Minibinder designs against a DUF2787 domain-containing protein from Pasteurellaceae

Target sequence: MIDHNTIINSIPYPIRSFFEIESMEFEDNEQYQTAIKAFITAVDIINSHCHINKKVVLIFGSRQMQVDIDGIPFSYYIPQPALHLHIRNFIYLNVVESSTLSYESQVGAYLEELVHAFMNARNEELTHKIVELLYPCVKHSAEYGFVRR

Starting minibinder sequence: MKKIIVNISIKDDSVILTFKEEDDDISLRPLYYISEEKIPKPEGVEREGNTFILYAKNGSFRFDAEEDEPDKVENSLKLAIKLIKLKEEEQ

In silico complex, binder last:
């Protein structure tokens, strides 16, 4: 099973303390292993362009899930059409759905949330352009999200 | 006085460099100051070790990146210049 320890241990040690990971248990198969690799690729990209200097809480799960943070249970729902959601220092990652996309689309979608968090990009159009510059093998489509260029 | 770059941001057509400046004198409570430099319409950046030169039409701005991660500073400046140029092309 892939859990939060699997994900934490994949984050480069120098920045690991900035990432607080909550995770469902994922089946340990090629699909979810690839999803974790895509996330780490996005982390490496953002880390090469800015200082990781604030703590974020990342929730690896599905579109809707109950999580337990500091002994306090709560449920979230990521509203359509978003795949992932960034609110303040929380990043909700719908890995169940995103893991079915191409590797490049997964990286682009993860990177979009990291750009929001670490570059303070609030404008969606600007954020899409930043992702395209940082990871030029993708392009943002209003209909399909990030797709291979 | 020690000058450390702590932020690179974009405002309109300009790169904003934010520095933390620390007094090297002995202090019972450490003091620092924040300063900003605005470089309108940057055209490029050159790097020599930890020293950067940011070029614009009306001159250049030279600064040292204190033993920070100069590869990140370089990447950030190049990204900022690209974003400014892209915004100009869309108008």
């Amino acid at each position: 099973m892939i859990d939060h320890n699997t994900i934490i241990n994949s984050i480069p040690y120098p920045i690991r303390s900035f990432f607080e990971i909550e995770s469902m248990e994922f089946e340990d198969n090629e699909q979810y292993q690839t999803a974790i690799k895509a996330f780490i690729t996005a982390v490496d990209i953002i880390n090469s362009h800015c200082h990781i200097n604030k703590k974020v809480v990342l929730i690896f799960g599905s579109r809707q899930m109950q999580v337990d943070i500091d002994g306090i249970p709560f449920s979230y729902y990521i509203p359509q059409p978003a795949l992932h959601l960034h609110i303040r220092n929380f990043i909700y990652l719908n890995v169940v759905e995103s893991s079915t996309l191409s590797y490049e689309s997964q990286v682009g979608a993860y990177l979009e949330e990291l750009v929001h968090a670490f570059m303070n990009a609030r404008n969606e159009e600007l954020t899409h352009k930043i992702v395209e510059l940082l990871y030029p093998c993708v392009k943002h489509s209003a209909e399909y999200g990030f797709v291979r260029r | 006085m020690k000058k450390i770059i702590v932020n690179i941001s974009i405002k309109d057509d300009s790169v904003i460099l934010t520095f933390k400046e620390e007094d090297d004198d002995i202090s019972l409570r450490p003091l620092y100051y924040i300063s900003e430099e605005k470089i309108p319409k940057p055209e490029g950046v050159e790097r020599e070790g930890n020293t950067f030169i940011l070029y614009a039409k009306n001159g250049s701005f030279r600064f040292d990146a204190e033993e920070d991660e100069p590869d990140k500073v370089e990447n950030s400046l190049k990204l900022a210049i690209k974003l400014i140029k892209l915004k100009e092309e869309e108008q």

The structures and binding effects described here, however plausible, were computed and not measured.

Given Glu69Leu, the first design was expected to bind better, and it became the incumbent. In a binder loop, glutamate had only grazed target His51, whereas leucine packed against it. A nonpolar side chain probably suited the face of the histidine ring better than a carboxylate did. Binder Lys82 stopped packing against target Leu133.

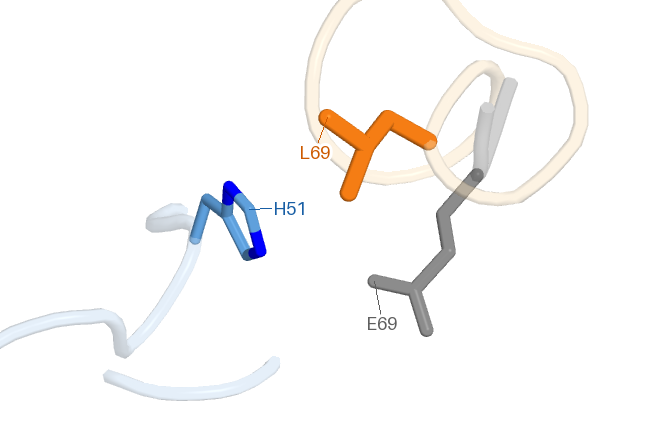
Glu69Leu beside target His51, with the old side chain gray, the new one orange and target residues blue. These views use one predicted model apiece and draw its polar contacts as dashes; the discussion ignores those that don't recur across predictions.

Per the model, Lys72Arg with Lys87Tyr probably lowered affinity, so the incumbent stayed. Both sites lay in the binder's helix. Arginine kept the lysine's hydrogen bonds to target Asn47 and to the backbone of Asn47 and Cys50, but no longer packed against Asn47. Neither residue at position 87 touched the target consistently. These small differences did little to explain the decline.

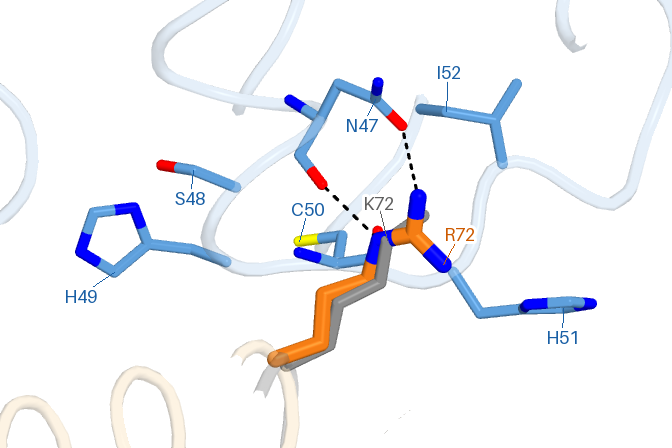
Lys72Arg with target residues Asn47 through Ile52.

Modeling suggested that, upon Pro70Val and Lys87Tyr, the binder gained a great deal of affinity, and both edits were carried forward. Position 70 made no steady contact before or after, and Tyr87 only brushed target Leu126. Elsewhere, binder Val6 and Asn7, in the first strand, gained hydrogen bonds to target His51, while Lys72 and Leu83 lost some packing. Replacing proline restores a backbone NH and relaxes a conformational constraint, which may have let helix and strand settle differently, but neither edit was tested alone.

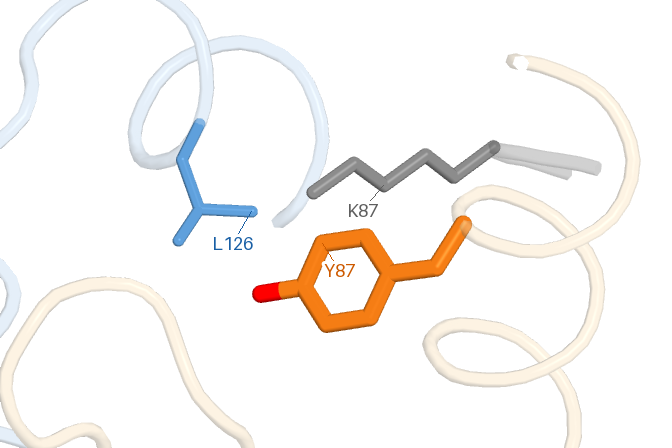
Lys87Tyr near target Leu126.

Asn7Asp with Lys72Arg was predicted to impair binding, and the pair was dropped. Asp7 matched asparagine in packing against target His51 and hydrogen bonding to its backbone. Arg72 lay along target Ser48 to His51 but lost the lysine's hydrogen bonds to Asn47 and Cys50, and the bond from binder Val6 to His51 also disappeared. The broad guanidinium group may have fitted these acceptors less neatly than lysine's compact amine.

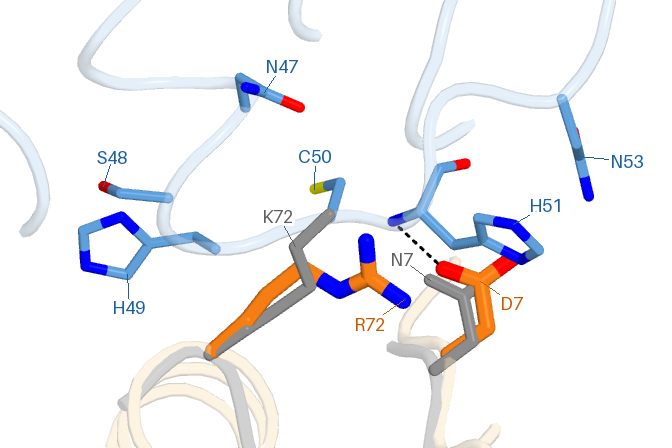
Lys72Arg and Asn7Asp with target Asn47 through His51 and Asn53.

Given Val6Ala and Asn7Asp, the model expected greatly diminished binding, and the incumbent stood. Both strand residues had been hydrogen bonded to target His51, but the variant could not be placed reliably on the target. Because Val6 bonded through its backbone, alanine could in principle have done the same. Losing a branched, strand-favoring side chain may instead have loosened the strand, although a contribution from Asp7 could not be excluded.

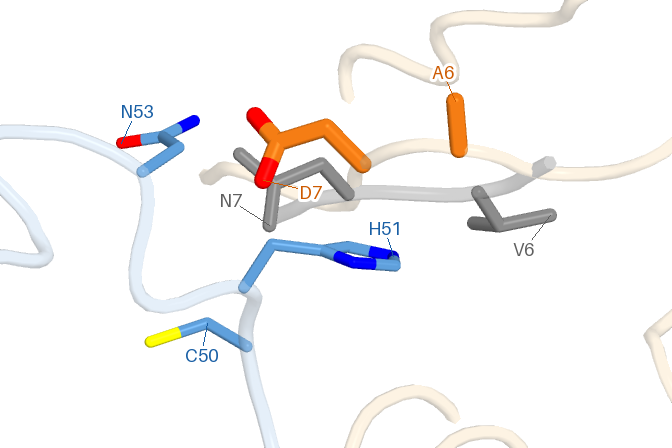
Asn7Asp and Val6Ala laid onto the earlier design's pose, near target Cys50, His51 and Asn53.

Per the model, Lys72Arg with Glu90Ser left affinity about the same, and neither edit was adopted. Arginine again traded the hydrogen bonds to target Asn47 and Cys50 for packing, and binder Val6 again lost its bond to His51. Near the end of the helix, serine gave up the glutamate's salt bridge to target Lys129. Either these losses mattered little or serine offered some compensation that the contacts did not reveal.

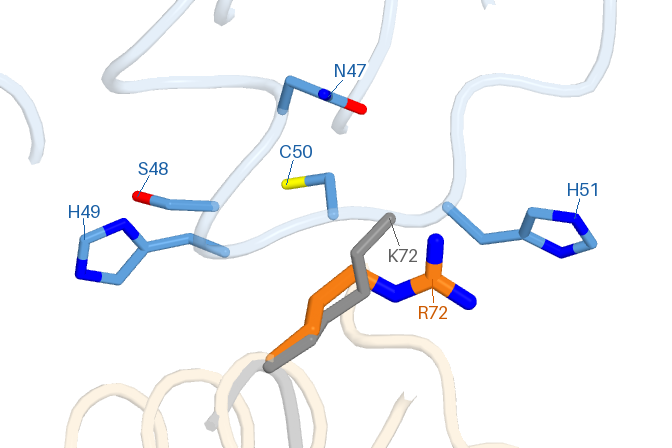
Lys72Arg with target Asn47 through His51.

Modeling suggested that, upon Leu83Ala and Glu90Ser, the binder gained affinity, making this design the incumbent. In the helix, Leu83 had packed against target Ile130 and Leu133, while alanine kept only Ile130. Ser90 exchanged the salt bridge for light contact with target Glu125 and Lys129. The strand also changed partners: binder Val6 and Asn7 released His51, Val6 bonded to target Asn53, and Ser9 hydrogen bonded to and packed against target Asn120. Smaller helix side chains may have allowed the binder to reseat, though the credit belonged to the pair.

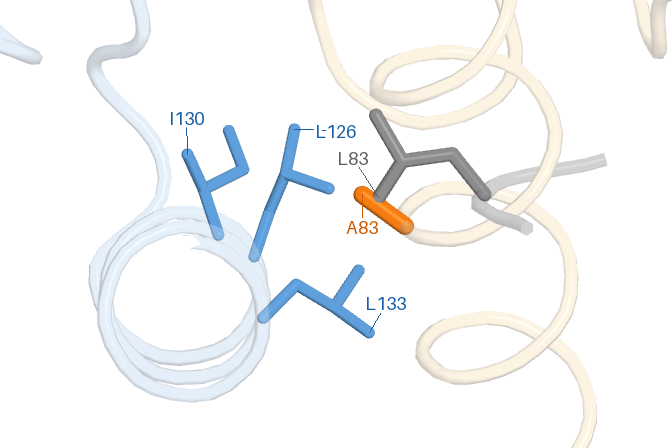
Leu83Ala facing target Leu126, Ile130 and Leu133.

Leu79Val was predicted to make little difference to binding and was not kept. From the middle of the helix, leucine reached a largely hydrophobic patch formed by target His49, Met119, Ile130, Leu133 and Leu134. The shorter valine reached only Leu133 and Leu134, and binder Lys72 lost its packing against target Asn47. Partial filling by an aliphatic side chain apparently sufficed.

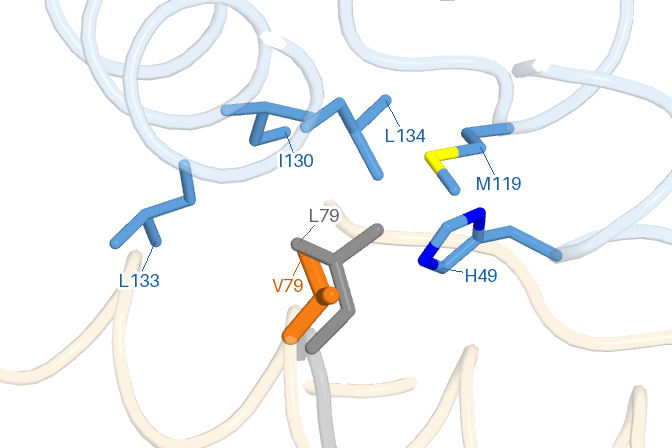
Leu79Val among target His49, Met119, Ile130, Leu133 and Leu134.

Given Leu69Met and Ser90Asp, the model expected essentially unaltered binding, so the incumbent remained. Methionine packed against target His51 as leucine had, consistent with a general preference for a nonpolar side chain there. Asp90 formed a salt bridge with target Lys129 but also brought its negative charge close to Glu125, so attraction and repulsion may have canceled. Binder Lys72 and Ser76 gained hydrogen bonds to the target backbone, while Lys72 and Leu86 lost some packing.

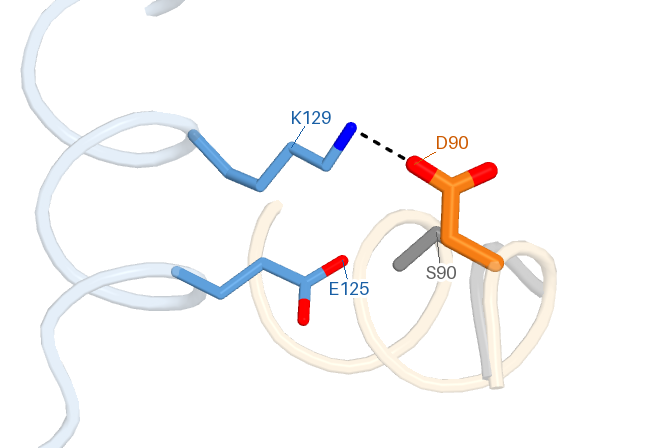
Ser90Asp beside target Glu125 and Lys129.

Per the model, Asn7Asp alone did not appreciably alter affinity, and it was set aside. In the incumbent, asparagine only skimmed target Asn53 and Asn120. Aspartate made a hydrogen bond to Asn53, perhaps repaying no more than the cost of shedding water from a charge. This tolerance cast suspicion on its partner edits in the earlier declines, although the strand had since changed its contacts.

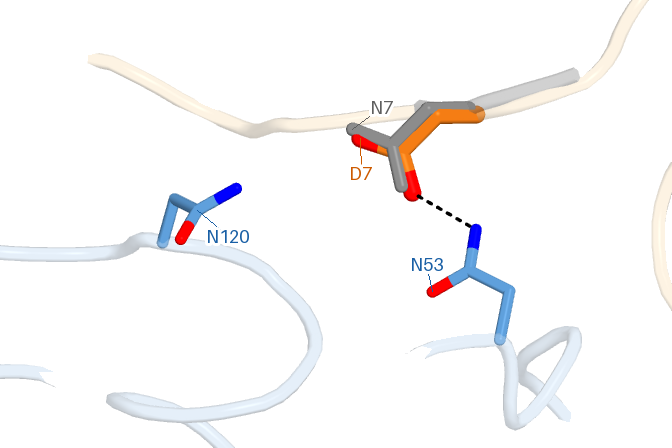
Asn7Asp near target Asn53 and Asn120.

Modeling suggested that, upon Leu79Trp, the binder lost much of its affinity, and the edit was discarded. Leucine had sat among target His49, Met119, Ile130, Leu133 and Leu134, whereas tryptophan yielded no trustworthy bound arrangement. The rigid indole was probably too large for a site that had accepted leucine and valine.

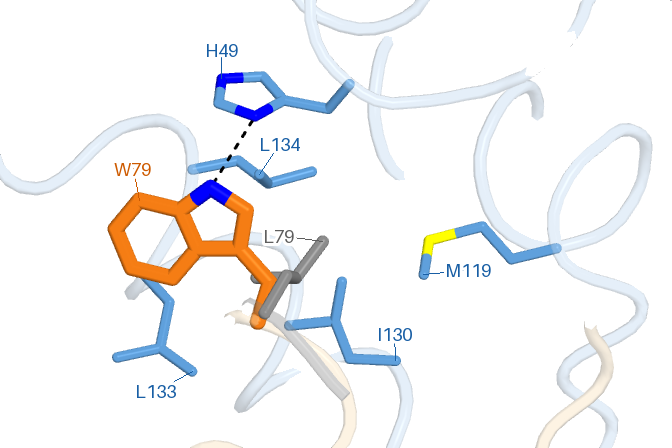
Leu79Trp among target His49, Met119, Ile130, Leu133 and Leu134.

Lys82Phe with Ala83Gln was predicted to impair binding severely, leaving the incumbent in place. Lys82 had lightly touched target Leu133, and Ala83 had rested against target Ile130. The variant's position on the target was too uncertain to assign new contacts. Glutamine may have forced a longer, polar group against a hydrophobic surface, but the phenylalanine could also have been responsible.

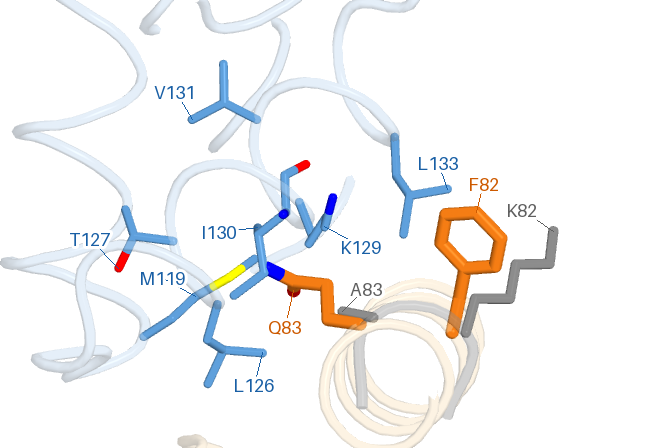
Ala83Gln and Lys82Phe laid onto the earlier design's pose, near target Met119, Leu126, Lys129, Ile130 and Leu133.

Given Leu79Gly and Ser90Val, the model expected sharply diminished binding, and neither edit was retained. No dependable complex emerged. Glycine removed the side chain that had filled the target's hydrophobic patch, and it also tends to destabilize helices. That seemed a likelier cause than valine at position 90, where serine had only grazed target Glu125 and Lys129, but the two were not separated.

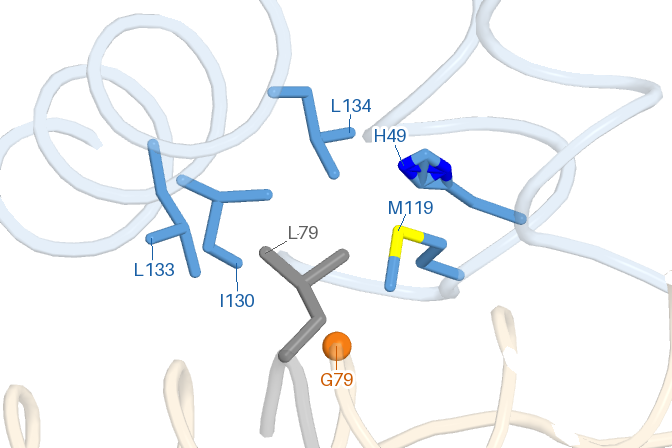
Leu79Gly among target His49, Met119, Ile130, Leu133 and Leu134.

Per the model, Ser9Asn with Ile10Val left affinity roughly unchanged, and the incumbent held. Asn9 lost the serine's hydrogen bond to target Asn120 but packed against Met119 and Asn120. Val10 preserved the strand's backbone-to-backbone bond with Met119, and its packing moved from target Leu126 and Ile130 to Met119, Ala121 and Leu126. The conserved backbone pairing and branched hydrophobic side chain probably made the exchange tolerable.

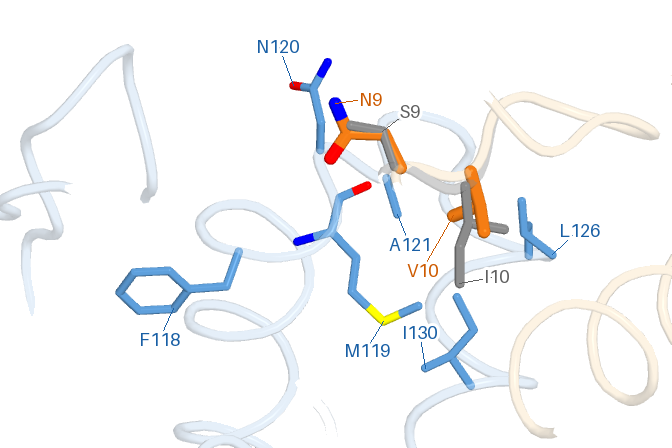
Ile10Val and Ser9Asn with target Phe118 through Ala121, Leu126 and Ile130.

Modeling suggested that, upon Ser9Asp and Asp12Thr, the binder gained affinity, and this design became the incumbent. Like serine, Asp9 packed against and hydrogen bonded to target Asn120. In the loop after the strand, Asp12 had hydrogen bonded to target Asn123, whereas threonine packed against Asn123 and Leu126. Binder Lys11 gained a bond to the Asn120 backbone and Ser90 one to target Glu125, while Ile10 and Leu86 lost some packing. An uncharged, partly nonpolar residue may have been a better neighbor for Leu126, though neither edit was isolated.

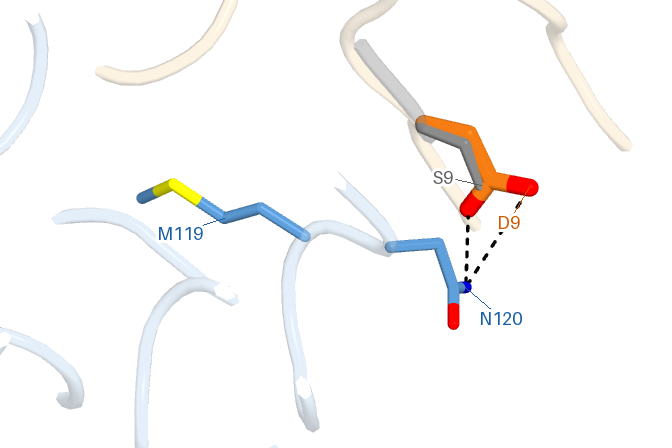
Ser9Asp beside target Met119 and Asn120.

Leu79Ile with Ala83Gly was predicted to leave binding much as it was, and the pair was not carried forward. Isoleucine kept the leucine's packing against target His49, Ile130, Leu133 and Leu134, losing only Met119. Ala83 by then touched the target only lightly, and glycine did likewise without reaching Ile130. Binder Ser76 gained a backbone bond with target His49, and Leu86 regained packing against target Lys129. The result fitted a need for moderate aliphatic bulk at position 79 and little bulk at 83.

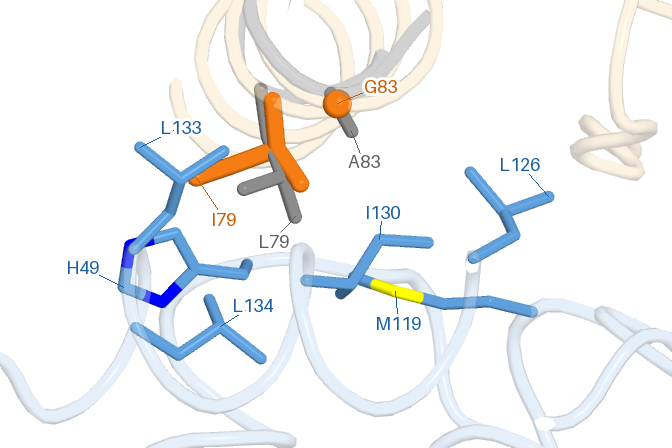
Leu79Ile and Ala83Gly with target His49, Met119, Leu126, Ile130, Leu133 and Leu134.

The best design overall combined Ser9Asp, Asp12Thr, Glu69Leu, Pro70Val, Leu83Ala, Lys87Tyr and Glu90Ser. It was predicted to bind far better than the starting minibinder, with a confidently modeled interface.

Final minibinder sequence: MKKIIVNIDIKTDSVILTFKEEDDDISLRPLYYISEEKIPKPEGVEREGNTFILYAKNGSFRFDAEEDLVDKVENSLKLAIKAIKLYEESQ

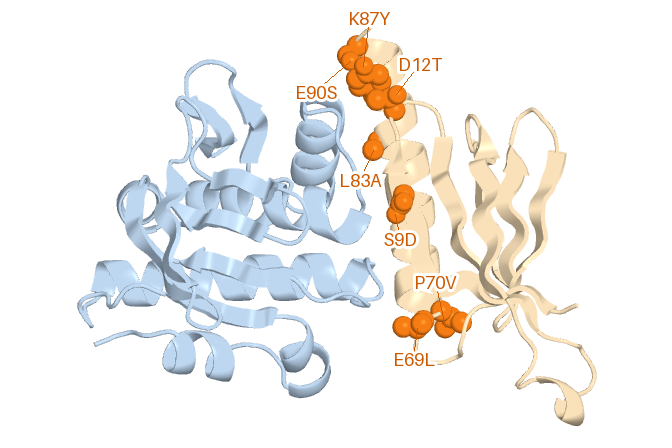
The final complex, with the target pale blue, the binder pale orange and side chains that differ from the start as orange spheres.

The predictions favored a helix and a strand working together. On the binder's helix, position 79 needed a medium aliphatic side chain for the target patch around Met119, Ile130, Leu133 and Leu134, supported by binder Leu86 against Leu133. Position 83 did well when small. Binder Lys72 and Asn75 supplied hydrogen bonds to target Asn47 and Ser48, and a nonpolar residue at binder position 69 covered target His51. The largest gain came with Val70 and Tyr87 together, and the tyrosine eventually packed against target Asn123, Glu125 and Leu126. Binder Ser90 and Gln91 bonded to Glu125, and a salt bridge to target Lys129 appeared dispensable.

On the strand, the predictions favored branched hydrophobic residues at binder positions 6 and 10, whose backbones bonded to target His51, Asn53 and Met119. Asp9 and Lys11 engaged target Asn120, with Thr12 resting against target Asn123 and Leu126. The clearest edit to avoid was tryptophan at position 79. Glycine at 79, alanine at 6 and the Phe82 and Gln83 combination were also suspect, although each failed only as part of a paired change, and no design with arginine at 72 improved on its incumbent.